Client: My target is the molybdopterin synthase sulfur carrier subunit from unclassified Chloroflexota: MARLRIPTVLRPLAGGAAVVDVPAGSLGSLREAIRGGYPALAERVYGSDGRVREFVSVFVDGEDARDLGDDRPIGEGSEVVLLPAISGGA

My starting antibody Fv is: VH: QVQLLESGGGLVQPGRSLRLSCAASGFNLSYHVMHWVRQPPGKGLEWVSGSSDLLGTTVYADSVKGRFTISRDSAKNSLHLQMNSLRVEDTALYYCAKISRYVDPSYRQFIAIGIWGQGTMVTVSS VL: AIRMTQSPSSLSASVGDRVTITCRASQSISSFLNWYQQKPGKAPNLLIYAASKLQSGVPSRFSGSGSGTDFTLTISSLQPEDFATYYCQQGSTLPLTFGGGTKVEIK

The predicted pose of the binder on its target:
């Protein structure tokens, strides 16, 4: 299992959980697992095209998911972190 | 395969303008932070400007603020740098840069330049 | 702006040598220090991010260390393709700032 860490502002959309277990697999399968298990959270994080919305950042083991493809492995013990996006060019 | 290809450089006189273009391929530029970095001939690297993703924020180095404007063309998947009131000290190879974002274990965010273009040369000379 | 001081400015080395390059920040940047390799006539490439993490495809002979203000890039056994200029860069705050570069030349 990998871990999905949820920022305080999004926790109501995941039953109040700060961390949830998600199946290992890929970045693409992670998105579909969130859509299936936490549809309200998924709508906040992902657009209809499956891309991460501009107001949220998704980091896989410290790397921004926007730099990763759907085939990026999510291994056992991986950490996926949701953060509110910070505006600005940096 | 991700590529950045700059164009629009050339030789111009001080006080004139140039517009640089950066064509992105292999990714959608609208979802990524993009920067310009320059390298004067035989010298080191200097950050010039940045443009955030869809939030539209732009930032500039003090040396170019008020003279340079960074912009995007989503339809062409391209980044641009409008350079006005050019000075001799603006002479450099100008790189388009795709920014990679990271977070540390304490959830602090930081950046690196993940992908560089090959650069376009700007020479400002009388 | 955070000033980055890189040392040495140049060095000569033979294939197989251990090479060490240092970089110092004018204030703490935690581990938010990146290293780039630039070969003559080419754009830089990201080598190391977060002080010590190798970018995908970078050989294991490259390593980075340090935190706070003092950072080191090491090439454990220099190869012919490693003759290049190396730059450190802080990714902590804007403006992004670079070290002056270290040119590694064949002896």
């Amino acid at each position: 299992m990998a871990r999905l860490r949820i920022p305080t502002v999004l926790r109501p959309l995941a039953g109040g959980a700060a961390v949830v277990d998600v199946p290992a697999g890929s970045l693409g399968s992670l998105r579909e697992a969130i859509r299936g298990g936490y549809p309200a959270l998924a709508e906040r994080v992902y657009g209809s095209d499956g891309r991460v919305r501009e107001f949220v950042s998704v980091f896989v083991d410290g790397e921004d998911a926007r730099d990763l493809g759907d085939d990026r492995p999510i291994g056992e013990g991986s950490e996926v972190v949701l953060l509110p996006a910070i505006s600005g060019g940096a | 395969q991700v590529q950045l290809l700059e164009s629009g450089g050339g030789l111009v006189q001080p006080g004139r303008s140039l517009r640089l273009s950066c064509a992105a391929s292999g990714f959608n530029l609208s979802y990524h932070v993009m920067h310009w970095v320059r390298q004067p001939p035989g010298k080191g690297l200097e950050w010039v400007s940045g443009s955030s993703d869809l939030l539209g924020t732009t930032v500039y180095a003090d040396s170019v603020k008020g003279r340079f404007t960074i912009s995007r063309d989503s339809a062409k998947n391209s980044l641009h740098l409008q350079m006005n009131s050019l000075r001799v000290e603006d002479t450099a190879l100008y790189y388009c840069a795709k920014i990679s974002r990271y977070v540390d274990p304490s959830y602090r965010q930081f950046i690196a330049i993940g992908i560089w273009g090959q650069g376009t040369m700007v020479t400002v000379s009388s | 702006a955070i000033r980055m001081t890189q040392s040495p400015s140049s060095l000569s080395a033979s294939v197989g040598d251990r090479v060490t390059i240092t970089c110092r920040a004018s204030q703490s940047i935690s581990s938010f220090l990146n290293w780039y390799q630039q070969k003559p006539g080419k754009a830089p490439n990201l080598l190391i991010y977060a002080a010590s993490k190798l970018q995908s495809g970078v050989p294991s002979r490259f390593s980075g260390s340090g935190s706070g203000t003092d950072f080191t890039l090491t090439i454990s056994s220099l190869q012919p393709e490693d003759f290049a200029t190396y730059y450190c860069q802080q990714g902590s705050t804007l403006p992004l700032t670079f070290g002056g570069g270290t040119k590694v030349e064949i002896k």

Where do they meet?

Consultant: The third heavy-chain loop, CDR-H3, covers target strand residues Phe59, Val81 and Leu83 and follows the acidic stretch from Gly62 to Asp67. Numbering is sequential along each chain. Every structure and outcome here is a prediction, not a lab result.

Client: Is heavy-chain Asp53Leu, Leu54Ile and Ile111Met better, worse or the same for binding?

Consultant: Predicted about the same, so the start remains the current lead. Heavy-chain residues 54 and 111 still rest against target Glu54 and Ala90 respectively, while Leu53 only grazes the surface.

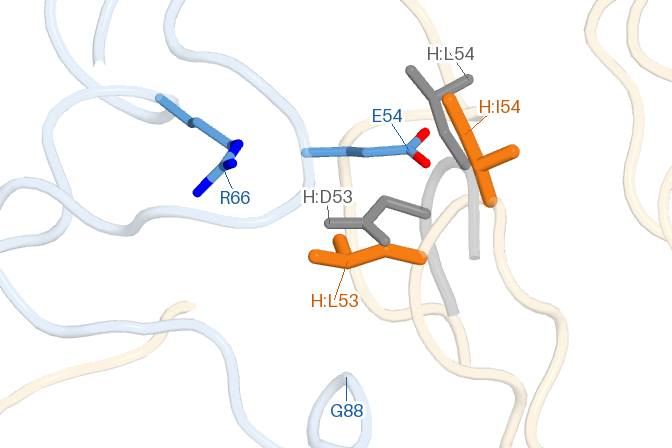
Heavy-chain Asp53Leu and Leu54Ile near target Glu54 and Gly88, with old side chains gray, new ones orange and target residues blue. These views use one predicted model apiece and draw its polar contacts as dashes; some don't hold up in repeat predictions, and the text doesn't count them.

Client: How would you classify heavy-chain Val103Ile with Tyr107His?

Consultant: Affinity-enhancing in the prediction, and both are kept. In CDR-H3, Ile103 retains the backbone hydrogen bond to target Gly62 and contact with Phe59, and now reaches Val81. Heavy-chain His107 stays on target Val81 but loses tyrosine's hydrogen bond to Arg5. Fuller hydrophobic packing may explain the gain, though neither change is isolated.

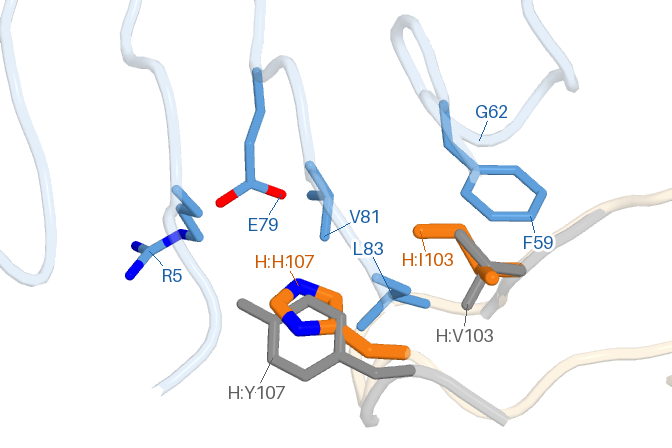
Heavy-chain Val103Ile and Tyr107His near target Arg5, Phe59 and Val81.

Client: Heavy-chain Tyr31Phe with Leu54Phe would impair recognition. True?

Consultant: Not true; predicted recognition stays steady, and neither is kept. In CDR-H1, Phe31 loosens contact with target Arg51, while heavy-chain Phe54 meets target Glu54 as leucine does.

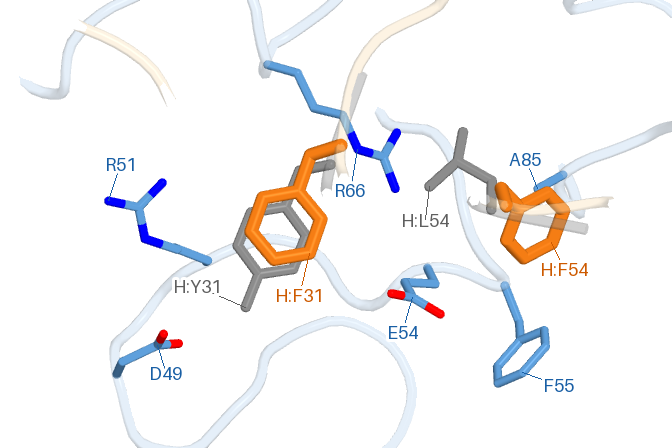
Heavy-chain Tyr31Phe and Leu54Phe near target Arg51 and Glu54.

Client: How does heavy-chain Thr57Pro, Tyr102Gln and Ile103Tyr with light-chain Gly91Ala compare with the current lead?

Consultant: Far worse, as modelled. No reliable pose emerges, so contacts cannot explain it. Tyrosine might be too bulky for isoleucine's place on target Phe59 and Val81, but any of these changes could contribute.

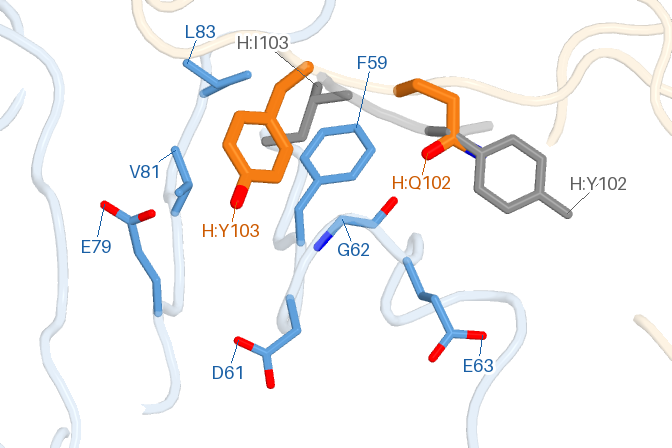
Heavy-chain Tyr102Gln and Ile103Tyr with target Phe59, Glu63 and Val81.

Client: Classify heavy-chain Ile103Trp with light-chain Tyr49Lys.

Consultant: Predicted to be strongly affinity-reducing. Tryptophan reaches target Leu83 and lysine forms a salt bridge with target Glu63, yet heavy-chain His107 loses target Val81. The large ring may disturb the loop's fit.

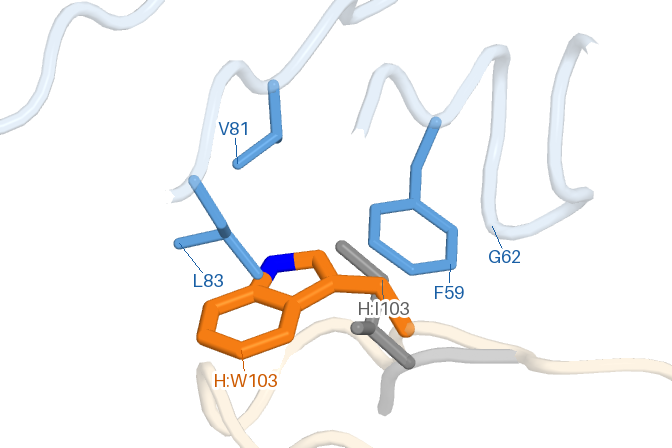
Heavy-chain Ile103Trp near target Phe59, Val81 and Leu83.

Client: Heavy-chain Ser52Gly and Asp53Asn with light-chain Tyr49Arg would impair recognition. True?

Consultant: Not true; predicted recognition improves, making this the current lead. The framework arginine lies against target Glu63, which tyrosine only brushes. Heavy-chain Leu55 and Val59 gain contacts with target Glu54 and Ala90 respectively. Adding a positive charge and removing a negative one plausibly suits this acidic site.

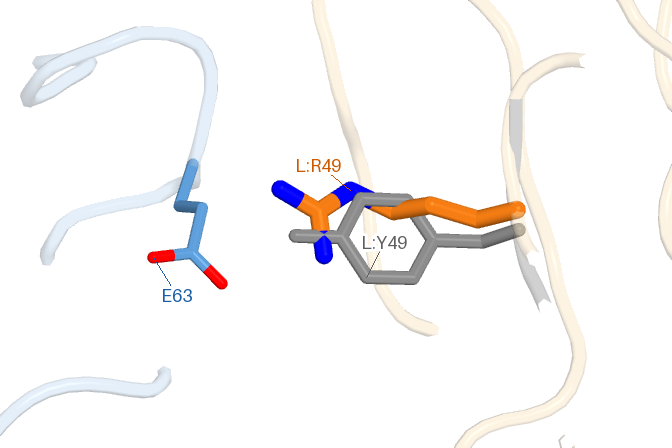
Light-chain Tyr49Arg near target Glu63.

Client: Is heavy-chain Gly52Gln with Arg101Gln better, worse or the same?

Consultant: About the same computationally, so neither carries forward. Heavy-chain Gln52 finds no steady partner. In CDR-H3, Gln101 loses the hydrogen bond to target Gly89 but touches Phe59 and preserves backbone pairing with Asp64, which may matter more than charge.

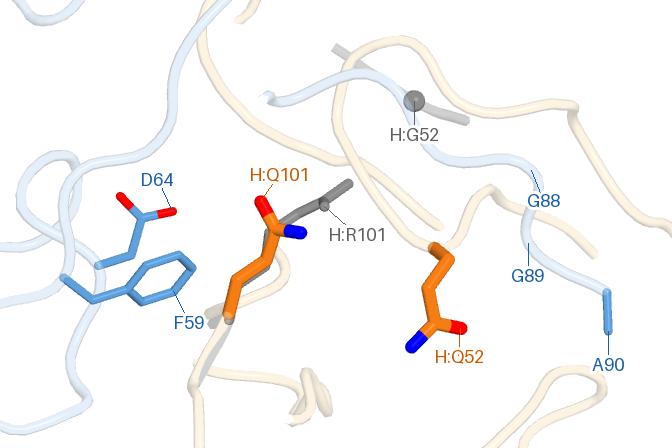
Heavy-chain Gly52Gln and Arg101Gln near target Phe59, Asp64 and Gly89.

Client: Classify heavy-chain Leu29Phe, Met34Thr, Gly56Arg and Gln109Leu.

Consultant: Predicted affinity-enhancing; this becomes the current lead. Leu109 settles against target Phe59, a natural hydrophobic partner that glutamine only skims. In CDR-H2, Arg56 takes over target Phe55 from heavy-chain Leu55. Heavy-chain residues 29 and 34 make no steady target contact but may reshape CDR-H1, whose Tyr31 gains hydrogen bonds to target Val52 and Arg66. No single change can claim the credit.

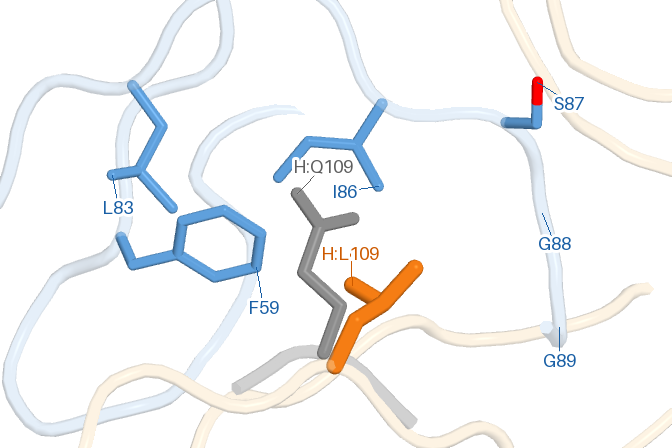
Heavy-chain Gln109Leu near target Phe59 and Leu83.

Client: Heavy-chain Tyr31Phe with Ile103Ala would impair recognition. True?

Consultant: True, predicted recognition falls sharply. Phenylalanine lacks the hydroxyl that bonds to target Val52's backbone, and it loses target Arg66 too. Alanine keeps the backbone bond to target Gly62 but falls short of Val81.

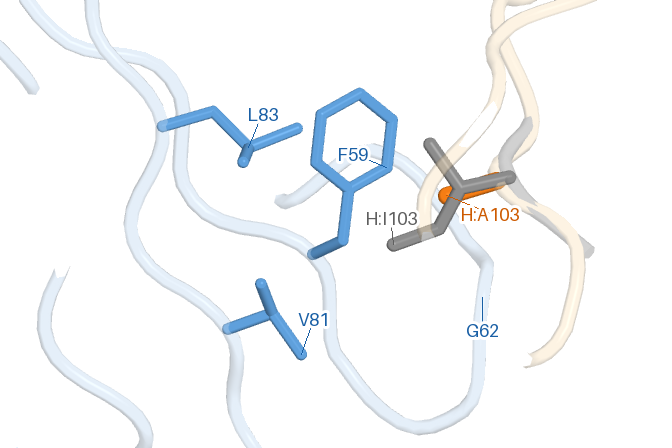
Heavy-chain Ile103Ala near target Phe59, Gly62 and Val81.

Client: Is heavy-chain Tyr31Phe and Ser100Lys with light-chain Ser92Gln better, worse or the same?

Consultant: Worse, by prediction. Phenylalanine again loses target Val52 and Arg66. Tyrosine gains those bonds only after the third step, perhaps explaining the earlier tolerance. Lysine, despite its complementary charge, forfeits serine's hydrogen bond to target Asp67, and glutamine makes no lasting contact.

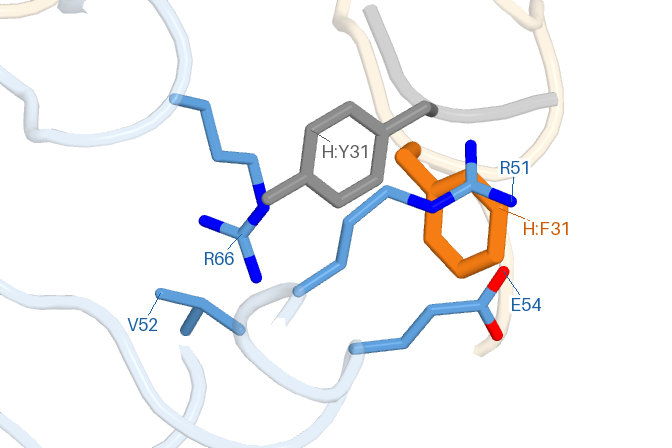
Heavy-chain Tyr31Phe near target Arg51, Val52 and Arg66.

Client: Classify heavy-chain Asn28Ile with Ile111Tyr.

Consultant: Neutral for predicted affinity, so the current lead stands. Isoleucine, like asparagine, only brushes target Arg51, and tyrosine just reaches target Gly88. Both positions appear peripheral.

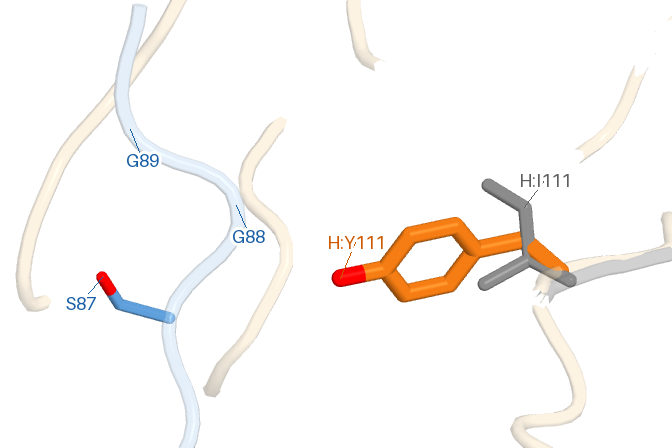
Heavy-chain Ile111Tyr near target Ser87, Gly88 and Gly89.

Client: Heavy-chain Leu54Arg, Arg101Tyr and Tyr102His would impair recognition. True?

Consultant: True, and severely in the prediction. In the current lead, heavy-chain Arg101 hydrogen-bonds to target Ser57 and holds Asp64 by both salt bridge and backbone pairing. Tyrosine there keeps only the contact with target Phe59. Histidine loosens contact with target Glu63, and heavy-chain Ser100 loses target Asp67. A salt bridge from heavy-chain Arg54 to target Asp64, close to positively charged Arg66, apparently cannot compensate.

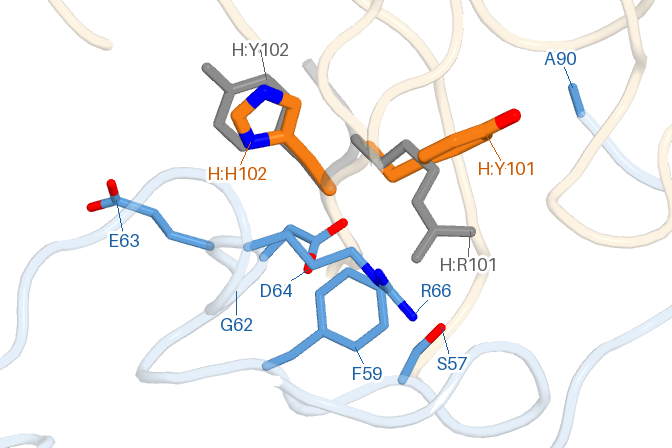
Heavy-chain Arg101Tyr and Tyr102His near target Ser57, Glu63 and Asp64.

Client: How does heavy-chain Asn28Glu, Ser100Tyr, Arg101Leu and Ile103Trp compare?

Consultant: Far worse for predicted binding. Glutamate gains a salt bridge to target Arg51, but the pose shifts and hydrogen bonds to target Val52, Ser57, Asp64 and Asp67 disappear. As in the earlier tryptophan step, heavy-chain His107 leaves target Val81.

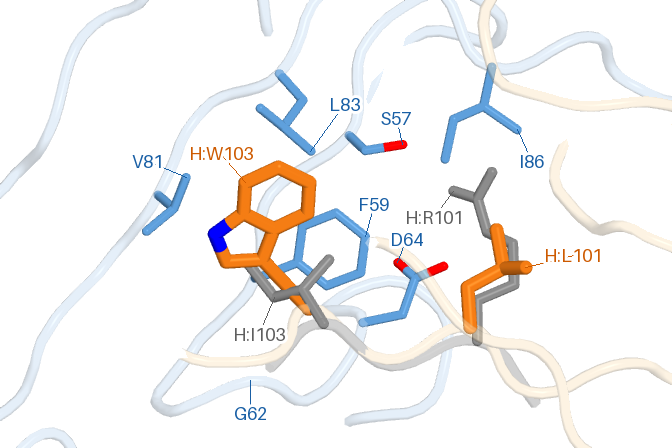
Heavy-chain Arg101Leu and Ile103Trp near target Phe59, Asp64 and Val81.

Client: Classify heavy-chain Ile103Val and Leu109Gln with light-chain Arg49Tyr.

Consultant: Affinity-reducing, as computed. These restore starting residues. Valine loses target Val81, although glutamine touches target Phe59 and Leu83, and either light-chain residue only grazes target Glu63. This supports isoleucine's extra reach being useful, without isolating it.

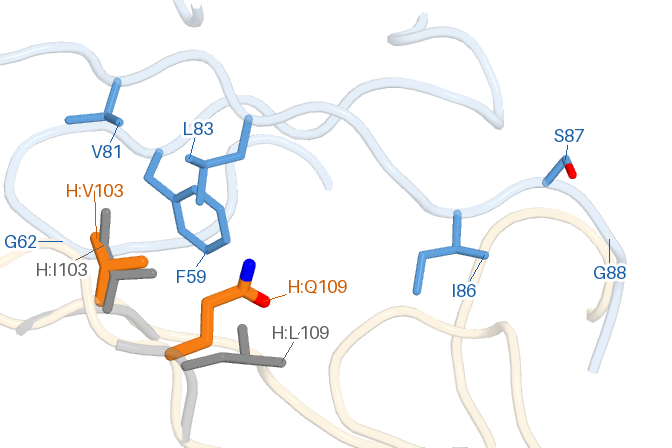
Heavy-chain Ile103Val and Leu109Gln near target Phe59, Val81 and Leu83.

Client: Heavy-chain Tyr31Arg, Leu54Ile and Arg101Leu would impair recognition. True?

Consultant: True, with a large predicted loss. The new arginine preserves tyrosine's hydrogen bonds and pairs with target Asp49, but sits near like-charged Arg51. Isoleucine hardly engages. Leucine again loses target Ser57 and Asp64, plausibly the main cost.

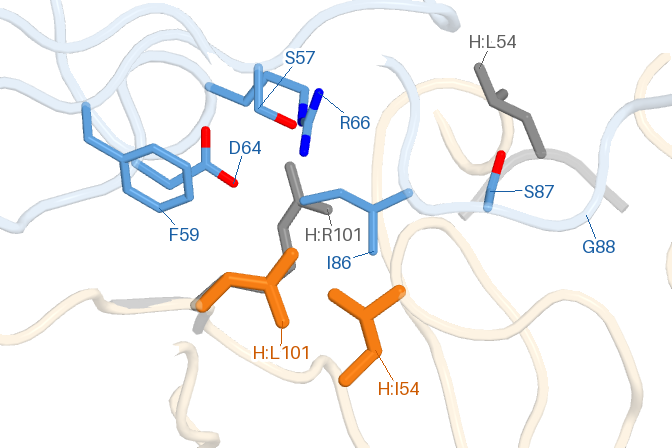
Heavy-chain Arg101Leu and Leu54Ile near target Ser57, Asp64 and Ser87.

Client: Which design comes out best?

Consultant: The one from the eighth step, predicted to be far better than the start. It carries heavy-chain Leu29Phe, Met34Thr, Ser52Gly, Asp53Asn, Gly56Arg, Val103Ile, Tyr107His and Gln109Leu, plus light-chain Tyr49Arg.

Its sequence is: VH: QVQLLESGGGLVQPGRSLRLSCAASGFNFSYHVTHWVRQPPGKGLEWVSGSGNLLRTTVYADSVKGRFTISRDSAKNSLHLQMNSLRVEDTALYYCAKISRYIDPSHRLFIAIGIWGQGTMVTVSS VL: AIRMTQSPSSLSASVGDRVTITCRASQSISSFLNWYQQKPGKAPNLLIRAASKLQSGVPSRFSGSGSGTDFTLTISSLQPEDFATYYCQQGSTLPLTFGGGTKVEIK

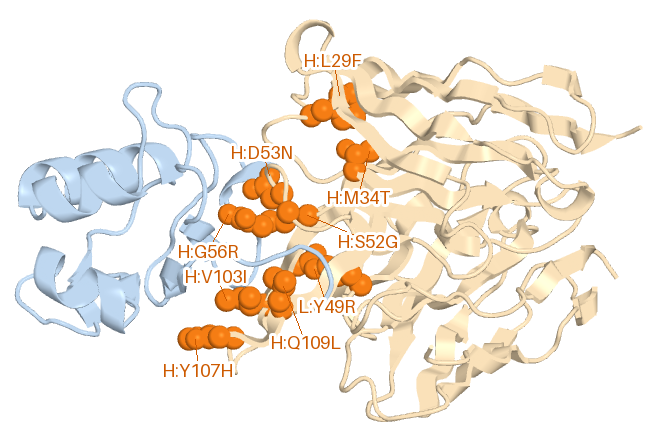
The final complex, with the target pale blue, the binder pale orange and changed side chains as orange spheres.

Client: What does this target want from a binder?

Consultant: The predictions favor a CDR-H3 whose backbone pairs with target Gly62 and Asp64, while medium-sized hydrophobic side chains, heavy-chain Ile103 and Leu109, cover the target's Phe59 and Val81 patch. Around that, they favor polar heavy-chain partners: Arg101 for target Ser57 and Asp64, Lys98 and Ser100 for target Asp67, and Tyr31 for target Val52 and Arg66. Glutamine at heavy-chain 101 is tolerated in an earlier lead.

Judging from combined changes, they disfavor alanine or large aromatics at heavy-chain 103, leucine or tyrosine at 101, and trading central hydrogen bonds for new salt bridges elsewhere.